This handout follows a small three-helix protein, a 71-residue minibinder, as its residues are changed to suit a bacterial ferredoxin, the target. All structures and binding effects described here are computed predictions, and nothing has been measured in a laboratory.

The target's sequence is: MLRQGTGRVADVPSPPPKEPLMHQLSSEMQACIRSCLDCYQHCQHMALTTCLEKGGDHVAPDHFRLMIDCAEACRAAAALMINHSPYHAEFCRLCAQICRDCAASCEELDGMEACVRACRQCAQACEAMAASP

The binder's starting sequence is: MSLRERLREIEKRAIELAKELGNPEVIKALEELEKEVEKEVEENPDSEDSEEIQFILFLIRKILQFLRANQ

In silico complex, binder last:
């Protein structure tokens, strides 16, 4: 017969295993990396699909270049965080600015809602990373 | 100037090719456009149209990179 404890028990487990700090990425950094990779994917893919299909303002030099620059910045920010680079926080600060500019540019254009959301999420995560190196 | 008209035609053609599936013939056509724009960079290094030429070259190269990755 089953013997079940009643309800939830606030039994907090022991501290995590003793693993060298340099082998772990904090949960905040892991989330920031995922946000950057998602933004990279949306910006590069949509620039070369949605923007080319729509033409006009979607391919205006300032907008199209910004989409590609944002994708490259996000990919680089993720790499620096994965590498434990001492430059990751400063690069995230710049990456957040680029993502905000890209989101604003996409907001003016039809059909870019997924890119706006990805850029804003990435900007917020990168701002938090830059503030808490 | 006929240079600006040629550049606009090249840009338009590159965008049209990008909408086609990335097969060897589309990629070859884009490579020929890339070469044409590269010649303009070499022949007109201080052109008033330098920014437009560089953007069109950038655009073609990104289209090529994308299509080659999806082969």
């Amino acid at each position: 017969m089953l013997r079940q404890g009643t309800g939830r028990v606030a039994d907090v487990p022991s501290p995590p295993p003793k693993e060298p700090l340099m082998h772990q990425l904090s949960s905040e950094m892991q989330a920031c990396i995922r946000s950057c990779l998602d933004c990279y994917q949306h910006c590069q893919h949509m620039a070369l699909t949605t923007c080319l299909e729509k033409g006009g303002d979607h391919v205006a030099p300032d907008h199209f270049r910004l989409m590609i620059d944002c994708a490259e910045a996000c990919r680089a920010a993720a790499a620096l965080m994965i590498n434990h680079s001492p430059y990751h926080a400063e690069f995230c600060r710049l990456c957040a600015q680029i993502c905000r500019d890209c989101a604003a540019s996409c907001e003016e254009l039809d059909g870019m809602e997924a890119c706006v959301r990805a850029c804003r999420q990435c900007a917020q995560a990168c701002e938090a990373m830059a503030a808490s190196p | 100037m006929s240079l600006r008209e040629r550049l606009r035609e090249i840009e338009k053609r590159a965008i049209e090719l990008a909408k086609e599936l990335g097969n060897p013939e589309v990629i070859k056509a884009l490579e020929e456009l890339e070469k044409e724009v590269e010649k303009e960079v070499e022949e007109n290094p201080d052109s008033e149209d330098s920014e437009e030429i560089q953007f069109i070259l950038f655009l073609i190269r990104k289209i090529l990179q994308f299509l080659r990755a999806n082969q």

The starting design lies across helical parts of the target, and its third helix does most of the touching. There, Phe55 rests against the target's Pro61 and Phe64, while Phe58 covers Phe64, Arg65 and Ile68. Leu59 also meets Phe64, Lys62 reaches Ile68, Ile63 sits on Leu52, and Phe66 lies against Leu48 and Thr49. The first helix adds Lys19, beside the target's Glu53. The surface is therefore largely oily, with charged residues at its edges. Each candidate below changes the working design, meaning the best version so far, and is compared with it. Try to guess each answer before reading on.

What happens if the ring at position 55 gives way to a branched, non-aromatic side chain, Phe55Ile? In the starting design, Phe55 lies on helix 3 against the target's Pro61 and Phe64. Predicted binding is sharply reduced, and the starting design remains the working design. The model no longer finds a dependable placement for the binder, so no new contacts can be read. Isoleucine is oily too, so the likely loss is the broad aromatic surface.

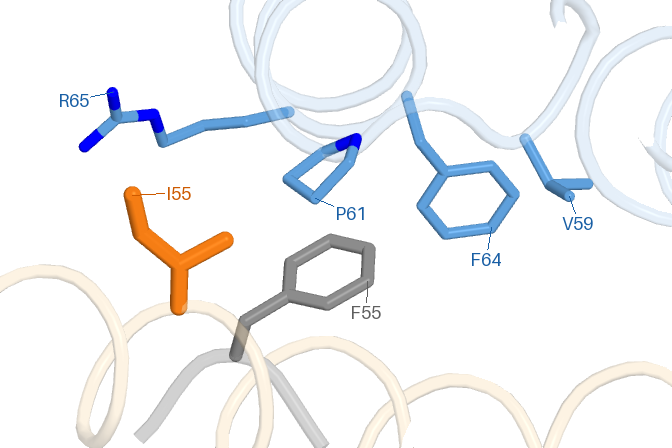
Phe55Ile near the target's Val59, Pro61, Phe64 and Arg65, with the old side chain in gray, the new one in orange and the target in blue. Each close-up shows one of several predicted models, with close polar atoms joined by dashes; some don't hold up in repeat predictions, and the text doesn't count them.

Can three mutations together, Glu11Val, Phe55Leu and Leu59Tyr, reshape the contact? Glu11, on helix 1, only grazes the target's Val59. On helix 3, Phe55 covers Pro61 and Phe64, and Leu59 touches Phe64. Predicted binding falls by a large margin, and the working design stays as it is. The complex has no reliable predicted arrangement. Losing the ring at 55 may contribute, but the three changes cannot be separated.

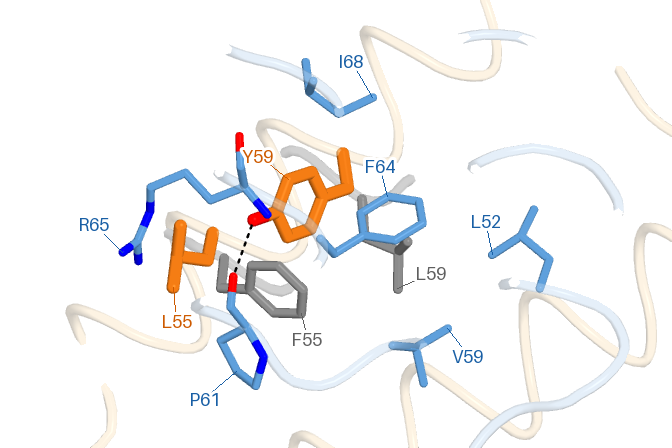
Phe55Leu and Leu59Tyr near the target's Leu52, Val59, Pro61, Phe64, Arg65 and Ile68.

What if the charged side chain at 62 becomes a neutral, polar one, Lys62Gln? Lys62 sits on helix 3 and rests against the target's Ile68. Predicted binding is improved, and the mutation is carried forward into the working design. Gln62 keeps Ile68 and also meets Phe64. A plausible reason is that an uncharged side chain settles more easily beside these two oily residues.

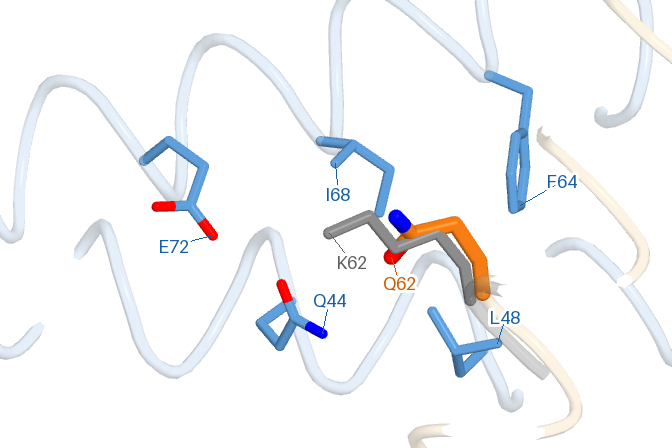
Lys62Gln near the target's Gln44, Leu48, Phe64, Ile68 and Glu72.

Does trimming a side chain on helix 2, with Val26Ala, matter to the target? Val26 makes no steady contact with it. Predicted binding is essentially unchanged, so the mutation is not adopted. Ala26 makes no steady contact either. Elsewhere, Phe55 gains the target's Val59 while Leu59 loses it, which looks like a small exchange within the same patch. The simplest reading is that position 26 is too remote to count for much.

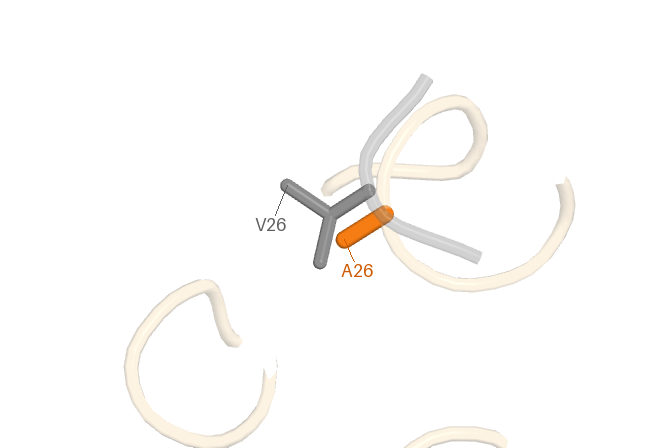
Val26Ala on the binder's second helix, where no target residue is close enough to be drawn.

How does the oily core of the contact respond to Ile15Val, Ala18Ile and Leu59Phe together? On helix 1, Ile15 rests on the target's Leu52 and Val59, and Ala18 just brushes Leu52. On helix 3, Leu59 covers Val59 and Phe64. Predicted binding is strongly reduced, and all three mutations are dropped. Yet Ile18 and Phe59 both gain contact with Leu52. Val15 keeps only a faint touch there, and Phe66 loses Thr49. The added bulk may crowd the fit, but the contacts alone do not explain so large a drop.

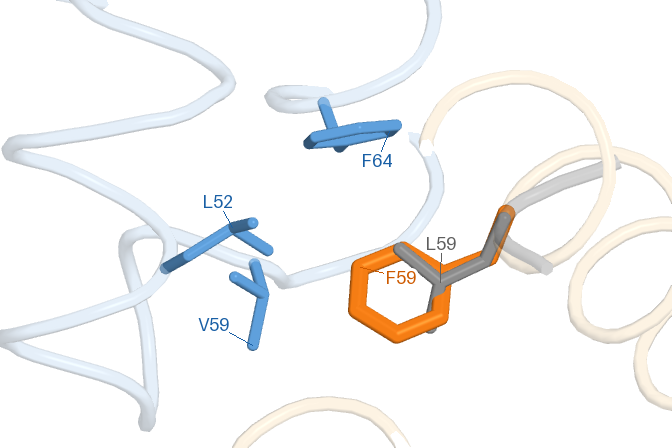
Leu59Phe near the target's Leu52, Val59 and Phe64.

If position 62 faces oily residues, would an oily side chain suit it, as in Gln62Ile? Gln62 touches the target's Phe64 and Ile68 from helix 3. Predicted binding is greatly reduced, and glutamine stays. Ile62 still meets both residues, but Leu59 loses Val59 and Phe66 loses Thr49. Touching the same neighbors is evidently not enough. The position probably benefits from a polar side chain, even beside oily ones.

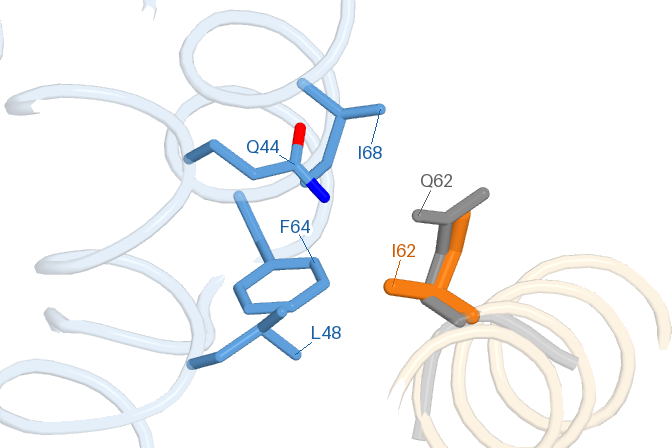
Gln62Ile near the target's Gln44, Leu48, Phe64 and Ile68.

What does swapping one positive charge for another do on helix 2, in Lys35Arg? Lys35 has no steady contact with the target. Predicted binding is unchanged, to within a small difference, and the working design keeps its lysine. Arg35 finds no steady contact either, although Leu59 no longer reaches Val59. With the charge preserved and the site away from the target, a flat result is unsurprising.

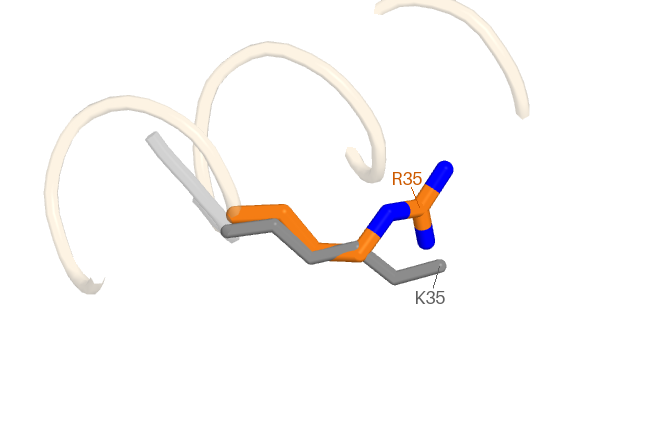
Lys35Arg on the binder's second helix, with no target residue close enough to be drawn.

Can the area around the target's Leu52 and Glu53 accept Ala18Tyr, Lys19Leu and Ile63Lys at once? Ala18 grazes Leu52 and Lys19 lies against Glu53, both from helix 1, while Ile63 on helix 3 covers Leu52. Predicted binding is much reduced, and none of the three is kept. No trustworthy arrangement of the complex emerges. The set removes a positive charge near Glu53 and puts one near oily Leu52, a likely mismatch, though no single mutation can be blamed.

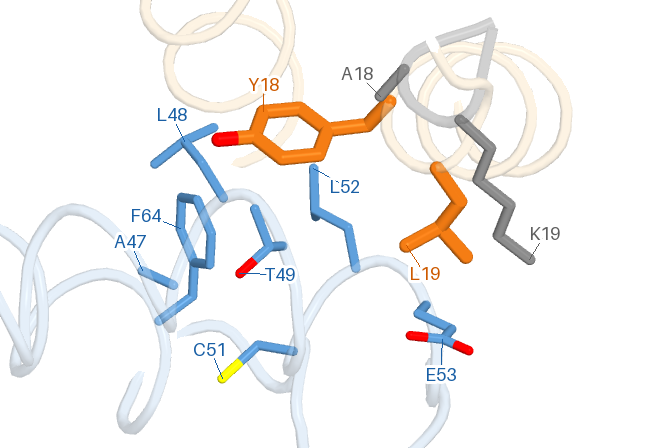
Ala18Tyr and Lys19Leu, laid onto the earlier design's pose, near the target's Leu48, Thr49, Leu52 and Glu53.

What follows from three conservative mutations, Arg4Lys, Glu11Gln and Phe58Tyr? On helix 1, Arg4 makes no steady contact and Glu11 only skims the target's Val59. On helix 3, Phe58 covers Phe64, Arg65 and Ile68. Predicted binding is improved, and all three enter the working design. Tyr58 retains all three of the old contacts, Gln11 still skims Val59, and Lys4 remains out of reach. Phe55 gains Arg65, while Leu59 loses Val59. Tyrosine keeps the ring and adds polarity, which may help, but the gain belongs to the set.

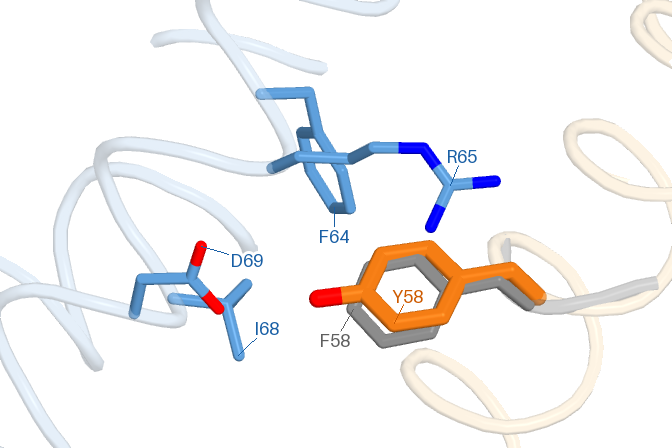
Phe58Tyr near the target's Phe64, Arg65, Ile68 and Asp69.

Is the shape of the oily side chains important, or only their oiliness? Ile15Phe, Gln62Leu and Phe66Ile bear on this. Ile15 sits on the target's Leu52, Gln62 on Phe64 and Ile68, and Phe66 on His45, Leu48 and Thr49. Predicted binding drops heavily, and the working design is retained. The binder has no settled predicted position. Losing polarity at 62 and a ring at 66 could both hurt, but the test does not divide the effect.

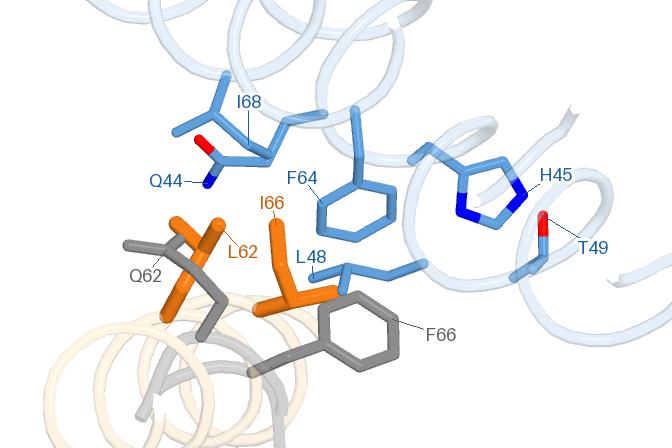
Gln62Leu and Phe66Ile near the target's Gln44, His45, Leu48, Thr49, Phe64 and Ile68.

What if Lys19Trp, Phe55Asp and Gln62Ala change the character of three contact positions? Lys19 now only lightly touches the target's Leu52 and Glu53. Phe55 rests on Pro61, Phe64 and Arg65, and Gln62 on Phe64 and Ile68. Predicted binding is severely reduced, and the mutations are set aside. Again the model offers no dependable pose. Aspartate is small and charged where phenylalanine gave a broad oily face, a probable part of the problem, but not one shown in isolation.

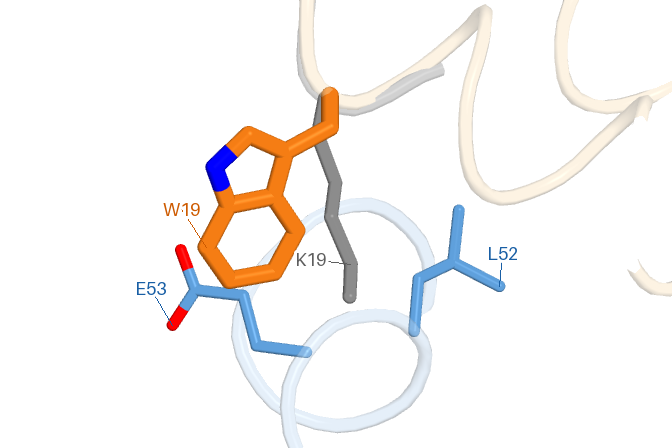
Lys19Trp, laid onto the earlier design's pose, near the target's Leu52 and Glu53.

How much bulk does helix 3 need? Phe55Thr, Ile63Ala and Phe66Pro reduce it at three places. Phe55 covers the target's Pro61, Phe64 and Arg65, Ile63 covers Leu52, and Phe66 covers His45, Leu48 and Thr49. Predicted binding is far lower, so the working design does not change. The placement of the binder becomes uncertain. All three replacements are smaller, so a thinner oily surface is the likely cause, with the shares unknown.

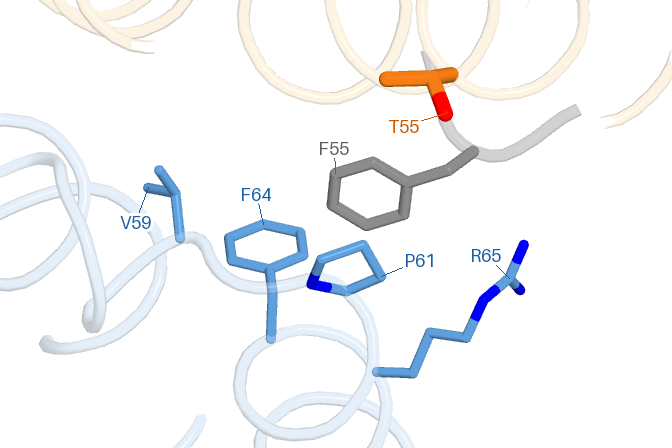
Phe55Thr, laid onto the earlier design's pose, near the target's Val59, Pro61, Phe64 and Arg65.

Does a light contact at the edge matter, if Lys19Thr is the only mutation? From helix 1, Lys19 lightly touches the target's Leu52 and Glu53. Predicted binding is markedly reduced, and lysine remains. Thr19 does sit against Glu53, but the touch on Leu52 goes, and Phe66 loses Thr49. Threonine is shorter and has no charge, so the missing attraction to negative Glu53 is a reasonable explanation.

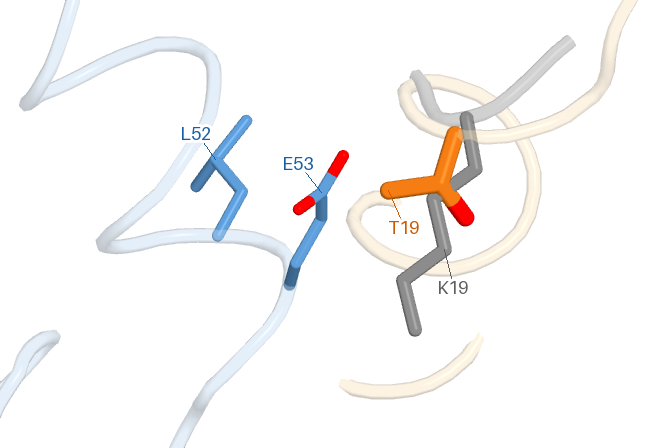
Lys19Thr near the target's Leu52 and Glu53.

Would another oily side chain serve at 66, as in Phe66Leu alone? Phe66 lies on helix 3 against the target's His45, Leu48 and Thr49. Predicted binding is reduced by a wide margin, and phenylalanine stays. Leu66 holds on to Leu48 but gives up His45 and Thr49. The smaller side chain, lacking a ring, probably cannot cover the same area.

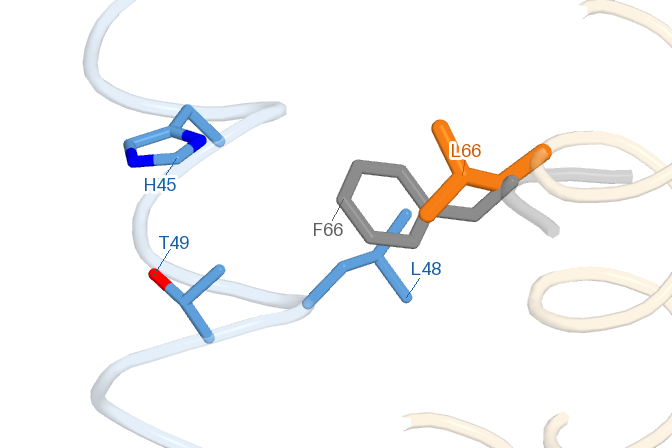
Phe66Leu near the target's His45, Leu48 and Thr49.

What if that same leucine comes with two mutations on helix 1, making Ile15Val, Ala18Glu and Phe66Leu? Ile15 rests on the target's Leu52, Ala18 barely meets it, and Phe66 covers His45, Leu48 and Thr49. Predicted binding is again greatly reduced, and the working design stands. This time no reliable pose remains. Phe66Leu is costly by itself, so it likely contributes here. What the other two add is unclear.

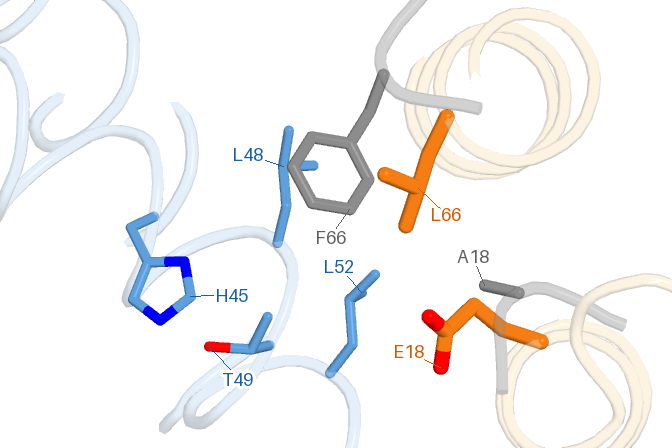
Ala18Glu and Phe66Leu near the target's His45, Leu48, Thr49 and Leu52.

Finally, what do Phe55Glu, Tyr58Phe and Gln62Leu do along one stretch of helix 3? Phe55 touches the target's Pro61, Phe64 and Arg65. Tyr58 covers Phe64, Arg65 and Ile68, and Gln62 meets Phe64 and Ile68. Predicted binding is strongly reduced, and the three are rejected. The complex loses its confident placement. Replacing an aromatic ring with a charged chain at 55 is a likely contributor, but the result says nothing separate about Tyr58Phe.

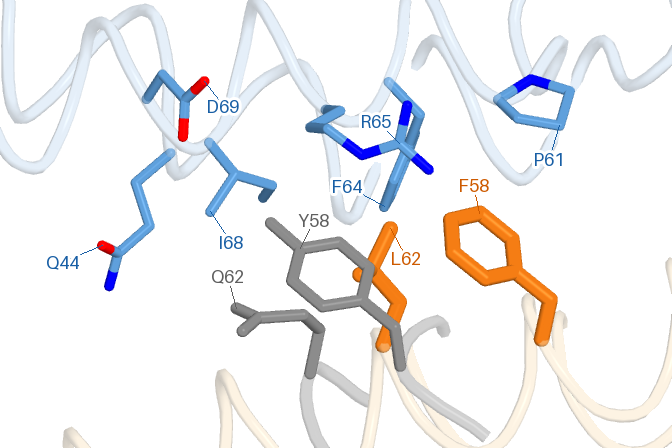
Tyr58Phe and Gln62Leu near the target's Gln44, Phe64, Arg65, Ile68 and Asp69.

The best design overall is therefore the starting one with Lys62Gln, Arg4Lys, Glu11Gln and Phe58Tyr. Its predicted binding is far better than the starting design's, and its modelled interface is confident.

The final sequence is: MSLKERLREIQKRAIELAKELGNPEVIKALEELEKEVEKEVEENPDSEDSEEIQFILYLIRQILQFLRANQ

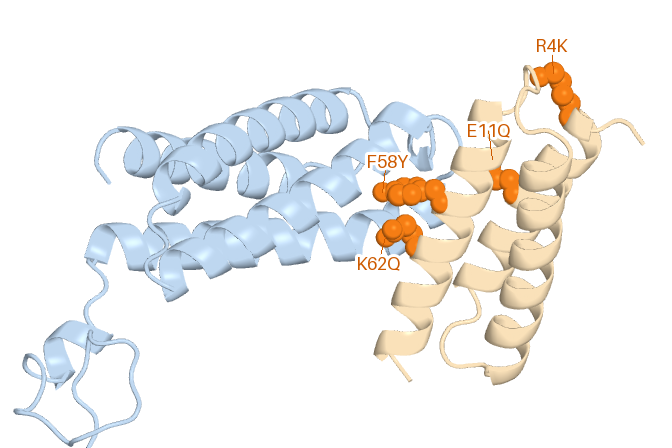
The whole final complex, with the target in pale blue, the binder in pale orange and the side chains that differ from the start shown as orange spheres.

What does this target want from a binder? The predictions favor a third helix that lays aromatic side chains over the target's oily patch. Phe55 belongs over Pro61, Phe64 and Arg65, and Phe66 over His45, Leu48 and Thr49. Single changes to isoleucine at 55 or leucine at 66 are costly, so oiliness alone does not replace the ring. Position 58 works with phenylalanine or tyrosine, and tyrosine appears in the best design, though its own share of the gain is untested.

Between these rings, position 62 favors neutral, polar glutamine beside Phe64 and Ile68. Lysine is workable but weaker in the predictions, and isoleucine is much worse. At the edge, Lys19 is worth keeping near negative Glu53. Ile15 and Ile63 against Leu52, Leu59 against Phe64, and a small Ala18 are also sensible to keep, but with less certainty, because their replacements were tried only in groups. Positions 26 and 35, away from the target, tolerate the mild changes tried. The main things to avoid are shrinking or charging the aromatic positions, making 62 oily, and removing the positive charge at 19.